# Mutations in a minibinder against Bet v 1-D/H

The target was the major pollen allergen Bet v 1-D/H.

Target sequence: MVAGVLTQEFTSTVSVDRLWKAGVDDAHNLLPTLLPHIISSIEVLQGSGGPGTLKKFTFTNAETDYKHLTDRVDVYDAPNHIFKHSVIEGGLIGTKLKSYGFEVKVEAAEGGCLIKMKVEYDSIDGGFPTEEEAEKIIGEVVGMTKAVEGHLLANPGAYN

Starting binder sequence: PTVEEHLEKMLAEFAELAREVEREAERVRRSGNPSPEEKRELRRAIMNLKIASLSLSAVLASS

In silico complex, binder last:
Amino acid sequence: MVAGVLTQEFTSTVSVDRLWKAGVDDAHNLLPTLLPHIISSIEVLQGSGGPGTLKKFTFTNAETDYKHLTDRVDVYDAPNHIFKHSVIEGGLIGTKLKSYGFEVKVEAAEGGCLIKMKVEYDSIDGGFPTEEEAEKIIGEVVGMTKAVEGHLLANPGAYN
Amino acid sequence: PTVEEHLEKMLAEFAELAREVEREAERVRRSGNPSPEEKRELRRAIMNLKIASLSLSAVLASS
């Protein structure tokens, strides 16, 4: 069993509240509109956003290694702005990883917020992920969050 | 800041990231046998540029 952790953080001038609303609470509606060339849909299969909520991501084209994945909310801590979720089916599960999941924590900072992102994973064998593949995994979630940030910066009235 | 000001900053960041990719790629090319660190630096620069492009795509989609 191989376990690994990847982290990345960055600051933003967007408030914690706006980033949380757009990037966590409404992301399943927002992301397909922002990144239609990557994400075709995010369908809530069950739940209303708390732990146990299931969401199915369907991807637009073959640029990804997989067509869909099912995501489960593990932690939804709105007061502390901590959101954890895991891929339970599809994606890299069963082919490359035994498990993988994500955490975002949004902290207030002078002038906006600090976004802390983490990926945790357990490999099927010791060869995956390579350094390049690991950076791709965390880069994709960072990219989605940066897309949300870009939308919020371009639309000051959104998610107030 | 205004929407225009944010867009100008995003474009400036994108341009700087593109220049960083060029610098790192040139370093790797001149090396002939690049070190693991040189390869990592190039991959990092490319990923940062890709992330910046997603931000710009989102602004376009929001328009």
């Amino acid at each position: 069993m191989v376990a690994g952790v990847l982290t990345q953080e960055f600051t933003s001038t967007v408030s914690v509240d706006r980033l949380w609303k757009a990037g966590v609470d409404d992301a399943h509606n927002l992301l397909p509109t922002l990144l239609p060339h990557i994400i075709s849909s995010i369908e809530v299969l069950q739940g209303s956003g708390g732990p146990g909520t299931l969401k199915k991501f369907t991807f637009t084209n073959a640029e990804t290694d997989y067509k869909h994945l099912t995501d489960r909310v593990d932690v939804y801590d709105a007061p502390n702005h901590i959101f954890k979720h895991s891929v339970i089916e599809g994606g890299l599960i069963g082919t490359k990883l035994k498990s993988y999941g994500f955490e975002v924590k949004v902290e207030a900072a002078e002038g906006g917020c600090l976004i802390k992102m983490k990926v945790e994973y357990d490999s099927i064998d010791g060869g995956f992920p390579t350094e390049e593949e690991a950076e791709k995994i965390i880069g994709e979630v960072v990219g989605m969050t940066k897309a949300v940030e870009g939308h919020l910066l371009a639309n000051p009235g959104a998610y107030n | 800041p205004t929407v225009e000001e944010h867009l100008e900053k995003m474009l400036a960041e994108f341009a700087e990231l593109a220049r960083e990719v060029e610098r790192e790629a040139e370093r790797v090319r001149r090396s002939g046998n690049p070190s693991p660190e040189e390869k990592r630096e190039l991959r990092r620069a490319i990923m940062n540029l890709k992330i910046a492009s997603l931000s710009l795509s989102a602004v376009l989609a929001s328009s």

Every structure and outcome here was computed, and no binding was measured.

## Ala61 to Arg

The first mutant put Arg in place of Ala61, which lay late in the binder's second helix against target Leu34. Put simply, the mutation was predicted to make the binder stick less tightly than its parent, the starting design. No reliable bound arrangement emerged, perhaps because a long, charged side chain suited the leucine poorly.

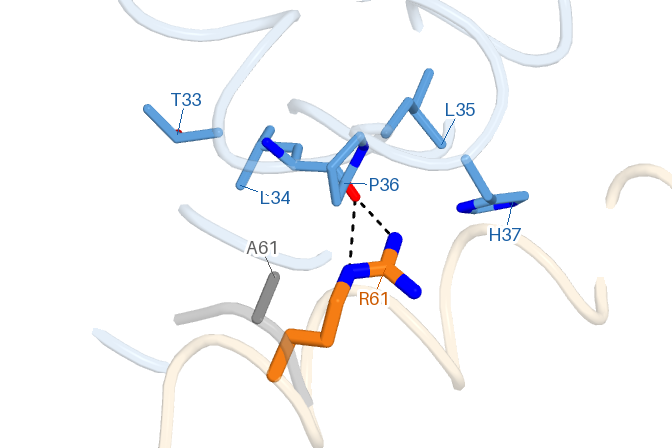
Ala61 to Arg, with the old side chain in gray, the new one in orange, and target residues Thr33 to His37 in blue. In every panel, a dashed line is a polar contact in that particular model; the text follows the consensus of the predictions, so the two can differ.

## Ser55 to Lys

Binder Ser55, also in helix 2, hydrogen-bonded to the backbone of target Lys146. Mutation to Lys greatly boosted predicted affinity, and this mutant became the parent. The lysine lay against target Lys146 and Gly150 and formed a salt bridge with Glu149. Its length probably let it cover more surface while reaching a complementary charge.

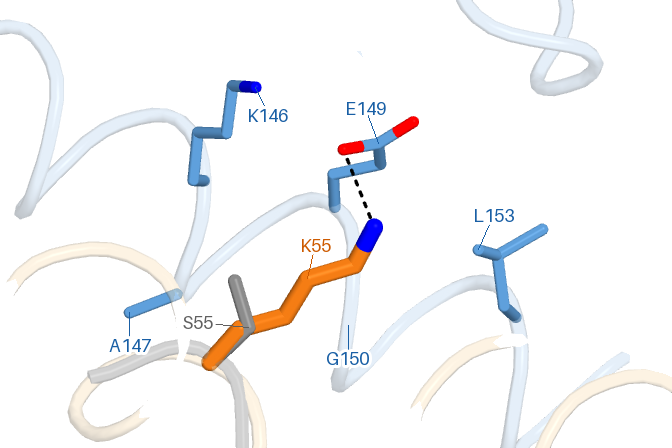
Ser55 to Lys, with target Lys146, Glu149 and Gly150.

## Ala58 to Lys

Ala58, a turn further along the binder helix, nestled against target Leu34 and Ala147. With Lys there, the mutant was expected to come out far behind the parent. It could not be placed on the target with confidence, suggesting that this nonpolar spot had little room for a long, charged residue.

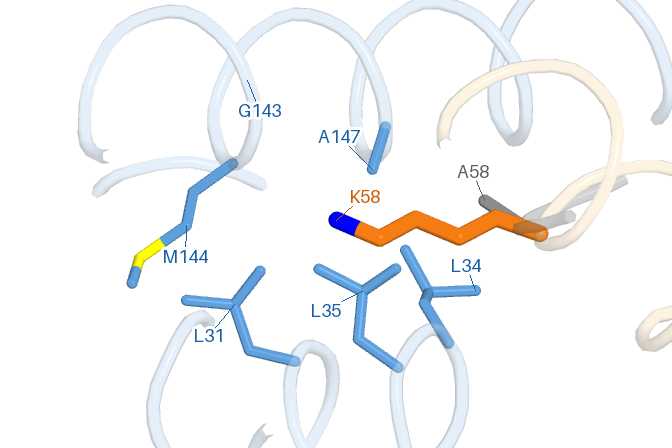
Ala58 to Lys, overlaid on the parent's pose, with target Leu34, Leu35 and Ala147.

## Ala58 to Glu

The same binder alanine, touching target Leu34 and Ala147, was next replaced by Glu. The predicted effect was much weaker binding. Again no convincing complex formed. Since both charges fared badly, the likely problem was bulk or the burial of any charge, and Ala58 stayed.

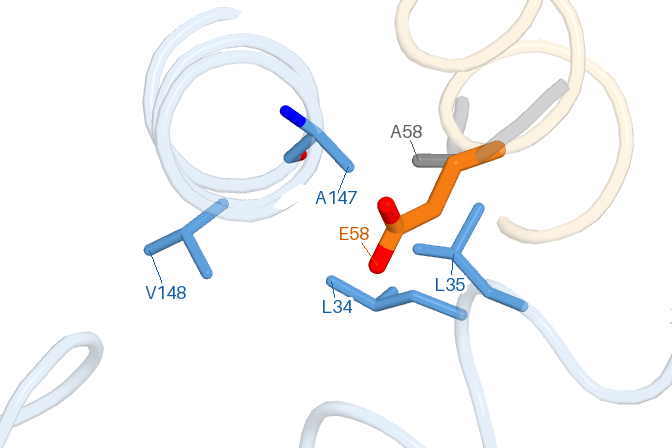
Ala58 to Glu, overlaid on the parent's pose, with target Leu34, Leu35, Ala147 and Val148.

## Leu54 to Glu

Binder Leu54, in helix 2, rested on target Leu35, Ile38 and Gly143. The Glu mutant's modelled engagement with the target faded sharply. Its placement was uncertain, plausibly because a carboxylate would have to shed water on a hydrophobic patch without gaining a partner.

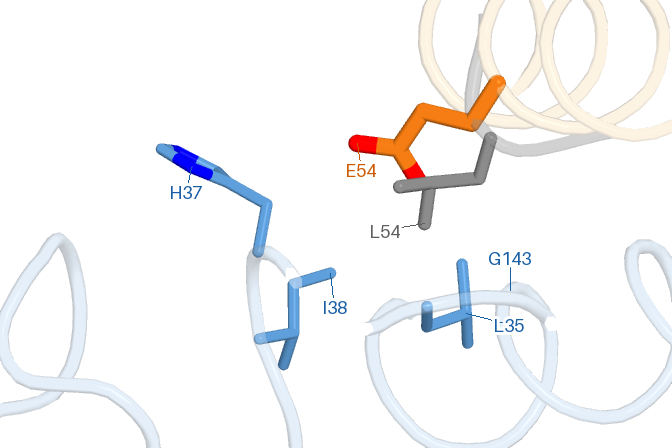
Leu54 to Glu, with target Leu35, His37, Ile38 and Gly143.

## Lys50 to Gln

Lys50, in the binder's second helix, formed a salt bridge with target Glu63. Changing it to Gln was predicted to make the binder stick far less tightly. The mutant had no dependable binding position. Glutamine is polar but neutral, so the positive charge may have been what mattered.

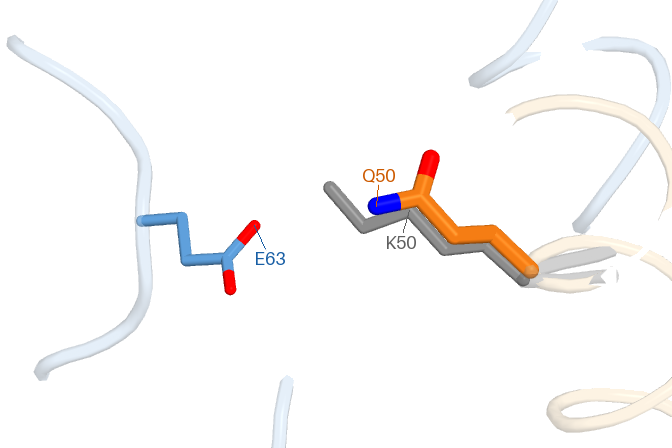
Lys50 to Gln, overlaid on the parent's pose, with target Glu63.

## Ile51 to Val

Neighboring binder residue Ile51 contacted target Val142, Gly143 and Lys146. Mutation to Val compromised predicted affinity and was not kept. Valine still met Gly143 and Lys146 but no longer reached Val142, although that difference alone did not establish the cause.

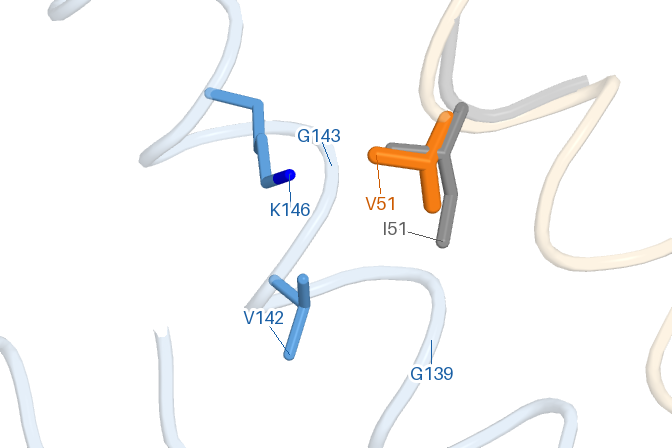
Ile51 to Val, with target Gly139, Val142, Gly143 and Lys146.

## Ser63 to Gln

Ser63, the binder's last residue, lay beyond helix 2 and had no lasting contact with the target. The Gln mutant was expected to come out ahead of the parent, and it was carried forward with Lys55. Glutamine made no consistent contact in this mutant either, so the contacts left the gain unexplained.

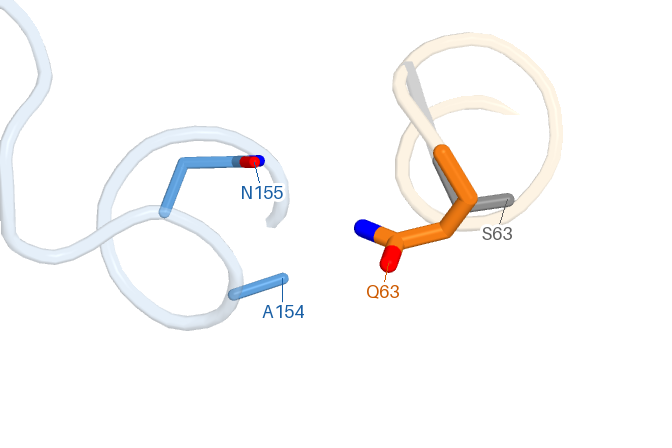
Ser63 to Gln, with target Ala154 and Asn155.

## Ser62 to Asn

Binder Ser62, at the end of helix 2, touched target His151 and hydrogen-bonded to both it and Asn155. The computed effect of Asn here was much weaker binding. Asparagine still touched His151 but made neither hydrogen bond, and binder Leu54 lost contact with target Ile38. The missing bonds were not necessarily responsible, as the larger amide may have nudged the helix out of position.

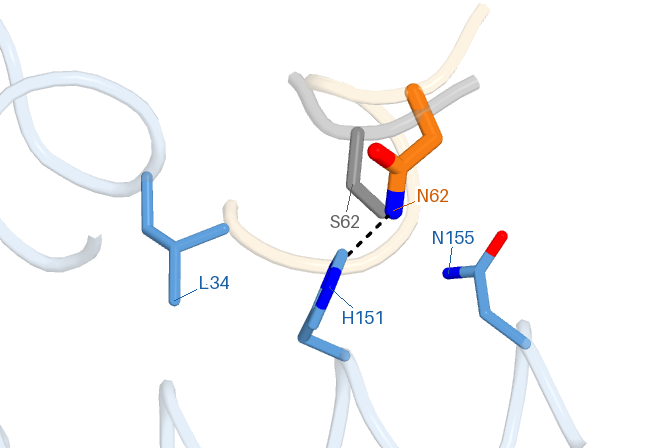
Ser62 to Asn, with target Leu34, His151 and Asn155.

## Val59 to Ala

Binder Val59, in helix 2, sat against target Gly150 and Ala154. The Ala mutant's predicted engagement intensified, making it the new parent. Alanine kept only the Gly150 contact.

Elsewhere, binder Arg43 switched a salt bridge from target Glu131 to Glu132, and binder Met47 left target Gly139. Binder Lys55 traded packing against target Gly150 for Glu149 and came near the like charge of Lys146. A smaller side chain may have let the helix settle differently, but no single shift clearly explained the gain.

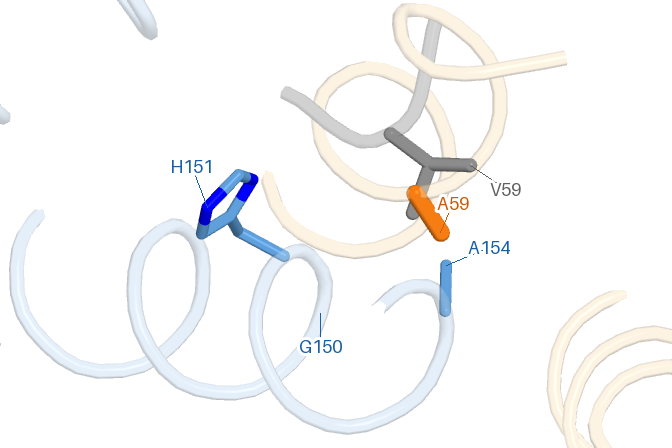
Val59 to Ala, with target Gly150, His151 and Ala154.

## Leu54 to Ile

In this parent, binder Leu54 touched target Leu35 and Gly143. Put simply, Ile was predicted to make the binder hold on far less tightly. No trustworthy bound structure resulted. Isoleucine matches leucine in size and is also hydrophobic, so its branching next to the backbone probably spoiled the fit.

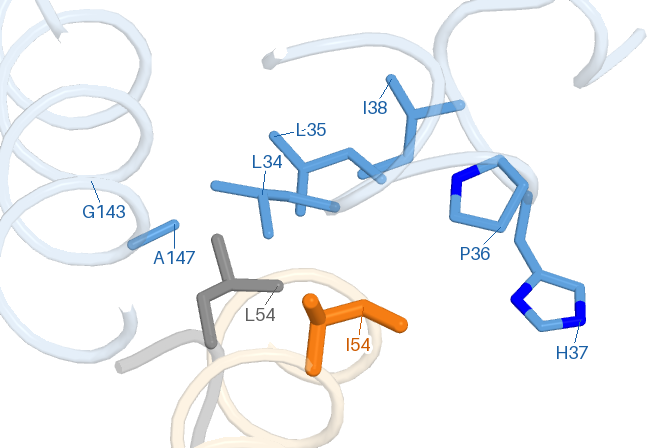
Leu54 to Ile, with target Leu35, Ile38, Gly143 and their neighbors.

## Ser62 to Thr

Binder Ser62 now hydrogen-bonded only to target Asn155. Mutation to Thr left predicted affinity about the same, and the parent was retained. Threonine preserved that bond and also leaned against target His151, consistent with one small hydroxyl-bearing residue standing in for another.

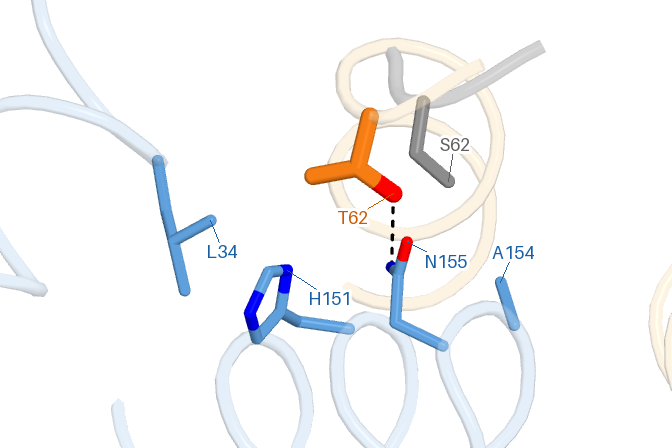
Ser62 to Thr, with target Leu34, His151, Ala154 and Asn155.

## Ser62 to Pro

Pro next replaced binder Ser62, the hydrogen-bond partner of target Asn155. This mutant was expected to come out level with the parent and was not adopted. Proline had no persistent target contact, and binder Arg43 lost its salt bridge with target Glu132. The hydrogen bond thus seemed dispensable, and proline was perhaps tolerated because the helix was already ending.

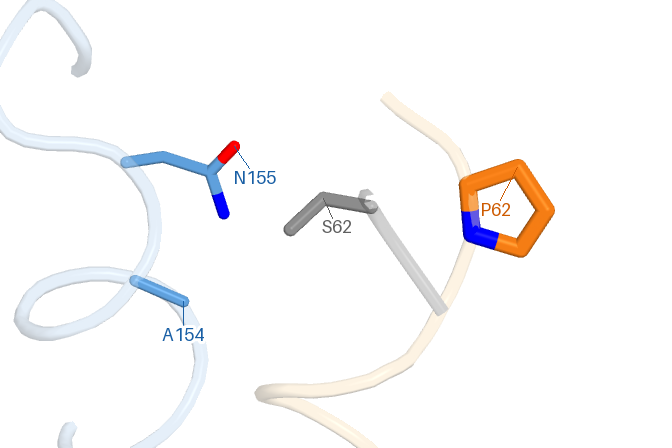
Ser62 to Pro, with target Ala154 and Asn155.

## Ile51 to Ala

Binder Ile51, still against target Val142, Gly143 and Lys146, was shortened to Ala. Predicted binding became neither stronger nor weaker, so Ile stayed. Alanine only grazed Lys146. Binder Arg43 moved a salt bridge from target Glu132 to Glu131, binder Arg44 lost its bridge to Glu131, and binder Met47 met target Glu135.

These rearrangements may have offset the lost packing. Side-chain size alone could not explain why Ala was tolerated when Val, in an earlier parent, was not.

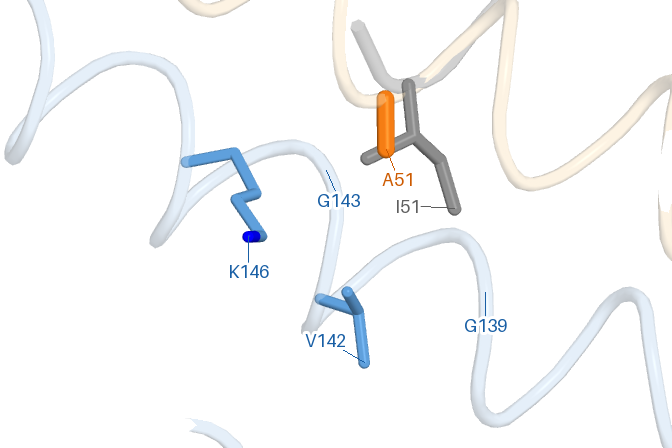
Ile51 to Ala, with target Gly139, Val142, Gly143 and Lys146.

## Leu54 to Val

Val replaced binder Leu54, which lay against target Leu35 and Gly143. The mutant's computed engagement fell away steeply. It found no well-defined position on the target. Valine is shorter than leucine and branches like isoleucine, strengthening the inference that this patch needed leucine's shape as well as its hydrophobicity.

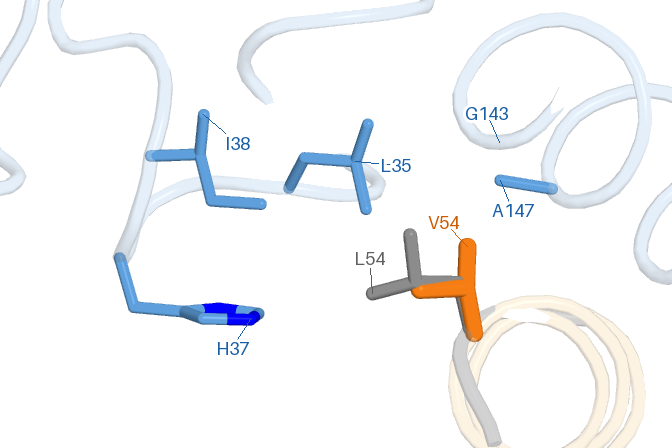
Leu54 to Val, overlaid on the parent's pose, with target Leu35, Ile38 and Gly143.

## Ile46 to Arg

Binder Ile46, in helix 2, made no regular contact with the target. Arg there was predicted to make the binder stick more tightly, and it was kept. Arginine found no stable target partner either, while binder Arg43 lost its salt bridge with target Glu132. The contacts did not explain the gain, though a charged residue may have better suited a position outside the interface.

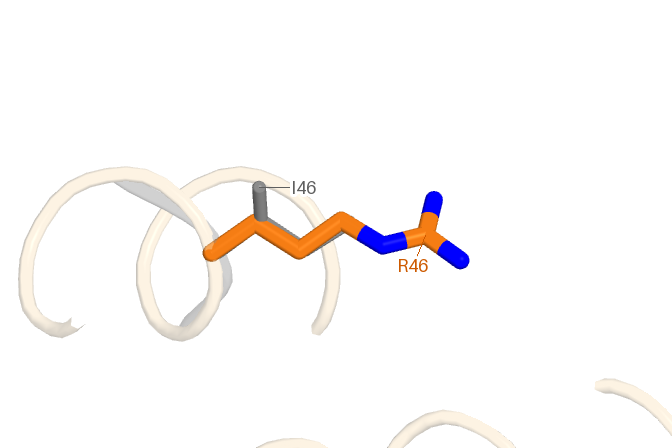
Ile46 to Arg, with no target residue near enough to be drawn.

## Ser55 to Lys, Ser63 to Gln, Val59 to Ala and Ile46 to Arg together

The best design carried these four mutations and was predicted to bind far better than the starting binder. Its interface was modelled with confidence, and binder Gln63 now hydrogen-bonded to the backbone of target Ala154.

Final binder sequence: PTVEEHLEKMLAEFAELAREVEREAERVRRSGNPSPEEKRELRRARMNLKIASLKLSAALASQ

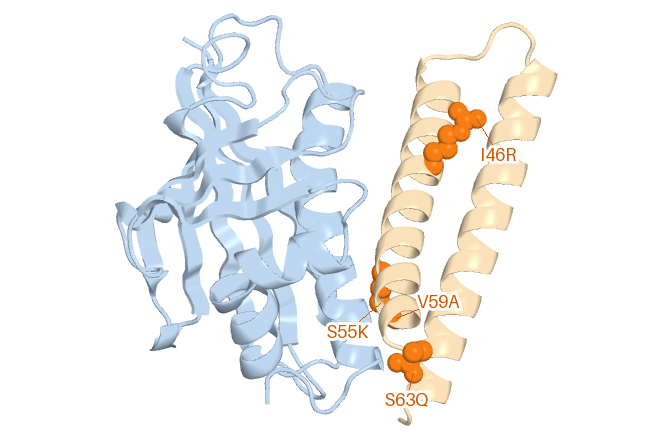
The final complex, with the target in pale blue, the binder in pale orange, and side chains changed from the start as orange spheres.

## What the predictions favored

The predictions favored a closely fitted nonpolar center, with binder Leu54 against target Leu35, Ile38 and Gly143, and a small Ala58 against target Leu34 and Ala147. Around it they favored positive side chains: binder Lys55 reaching target Glu149, and binder Lys50, although its bridge to target Glu63 was absent from the final interface. Ala was preferred to Val at binder position 59, facing target Gly150, while binder Gln63 and Arg46 helped for unclear reasons.

Binder Arg40, Arg43 and Arg44 met the target's acidic Glu131, Glu132 and Glu135, and the binder's first helix covered target Leu153, Ala154 and Pro156, but no mutant tested those contacts directly.

The binder changes to avoid, according to the predictions, were Glu, Ile or Val at 54, larger charged residues at 58, Gln at 50 and Asn at 62, followed by the less costly Arg at 61 and Val at 51. There was some freedom at 51, which accepted Ala, and at 62, which accepted Thr or Pro.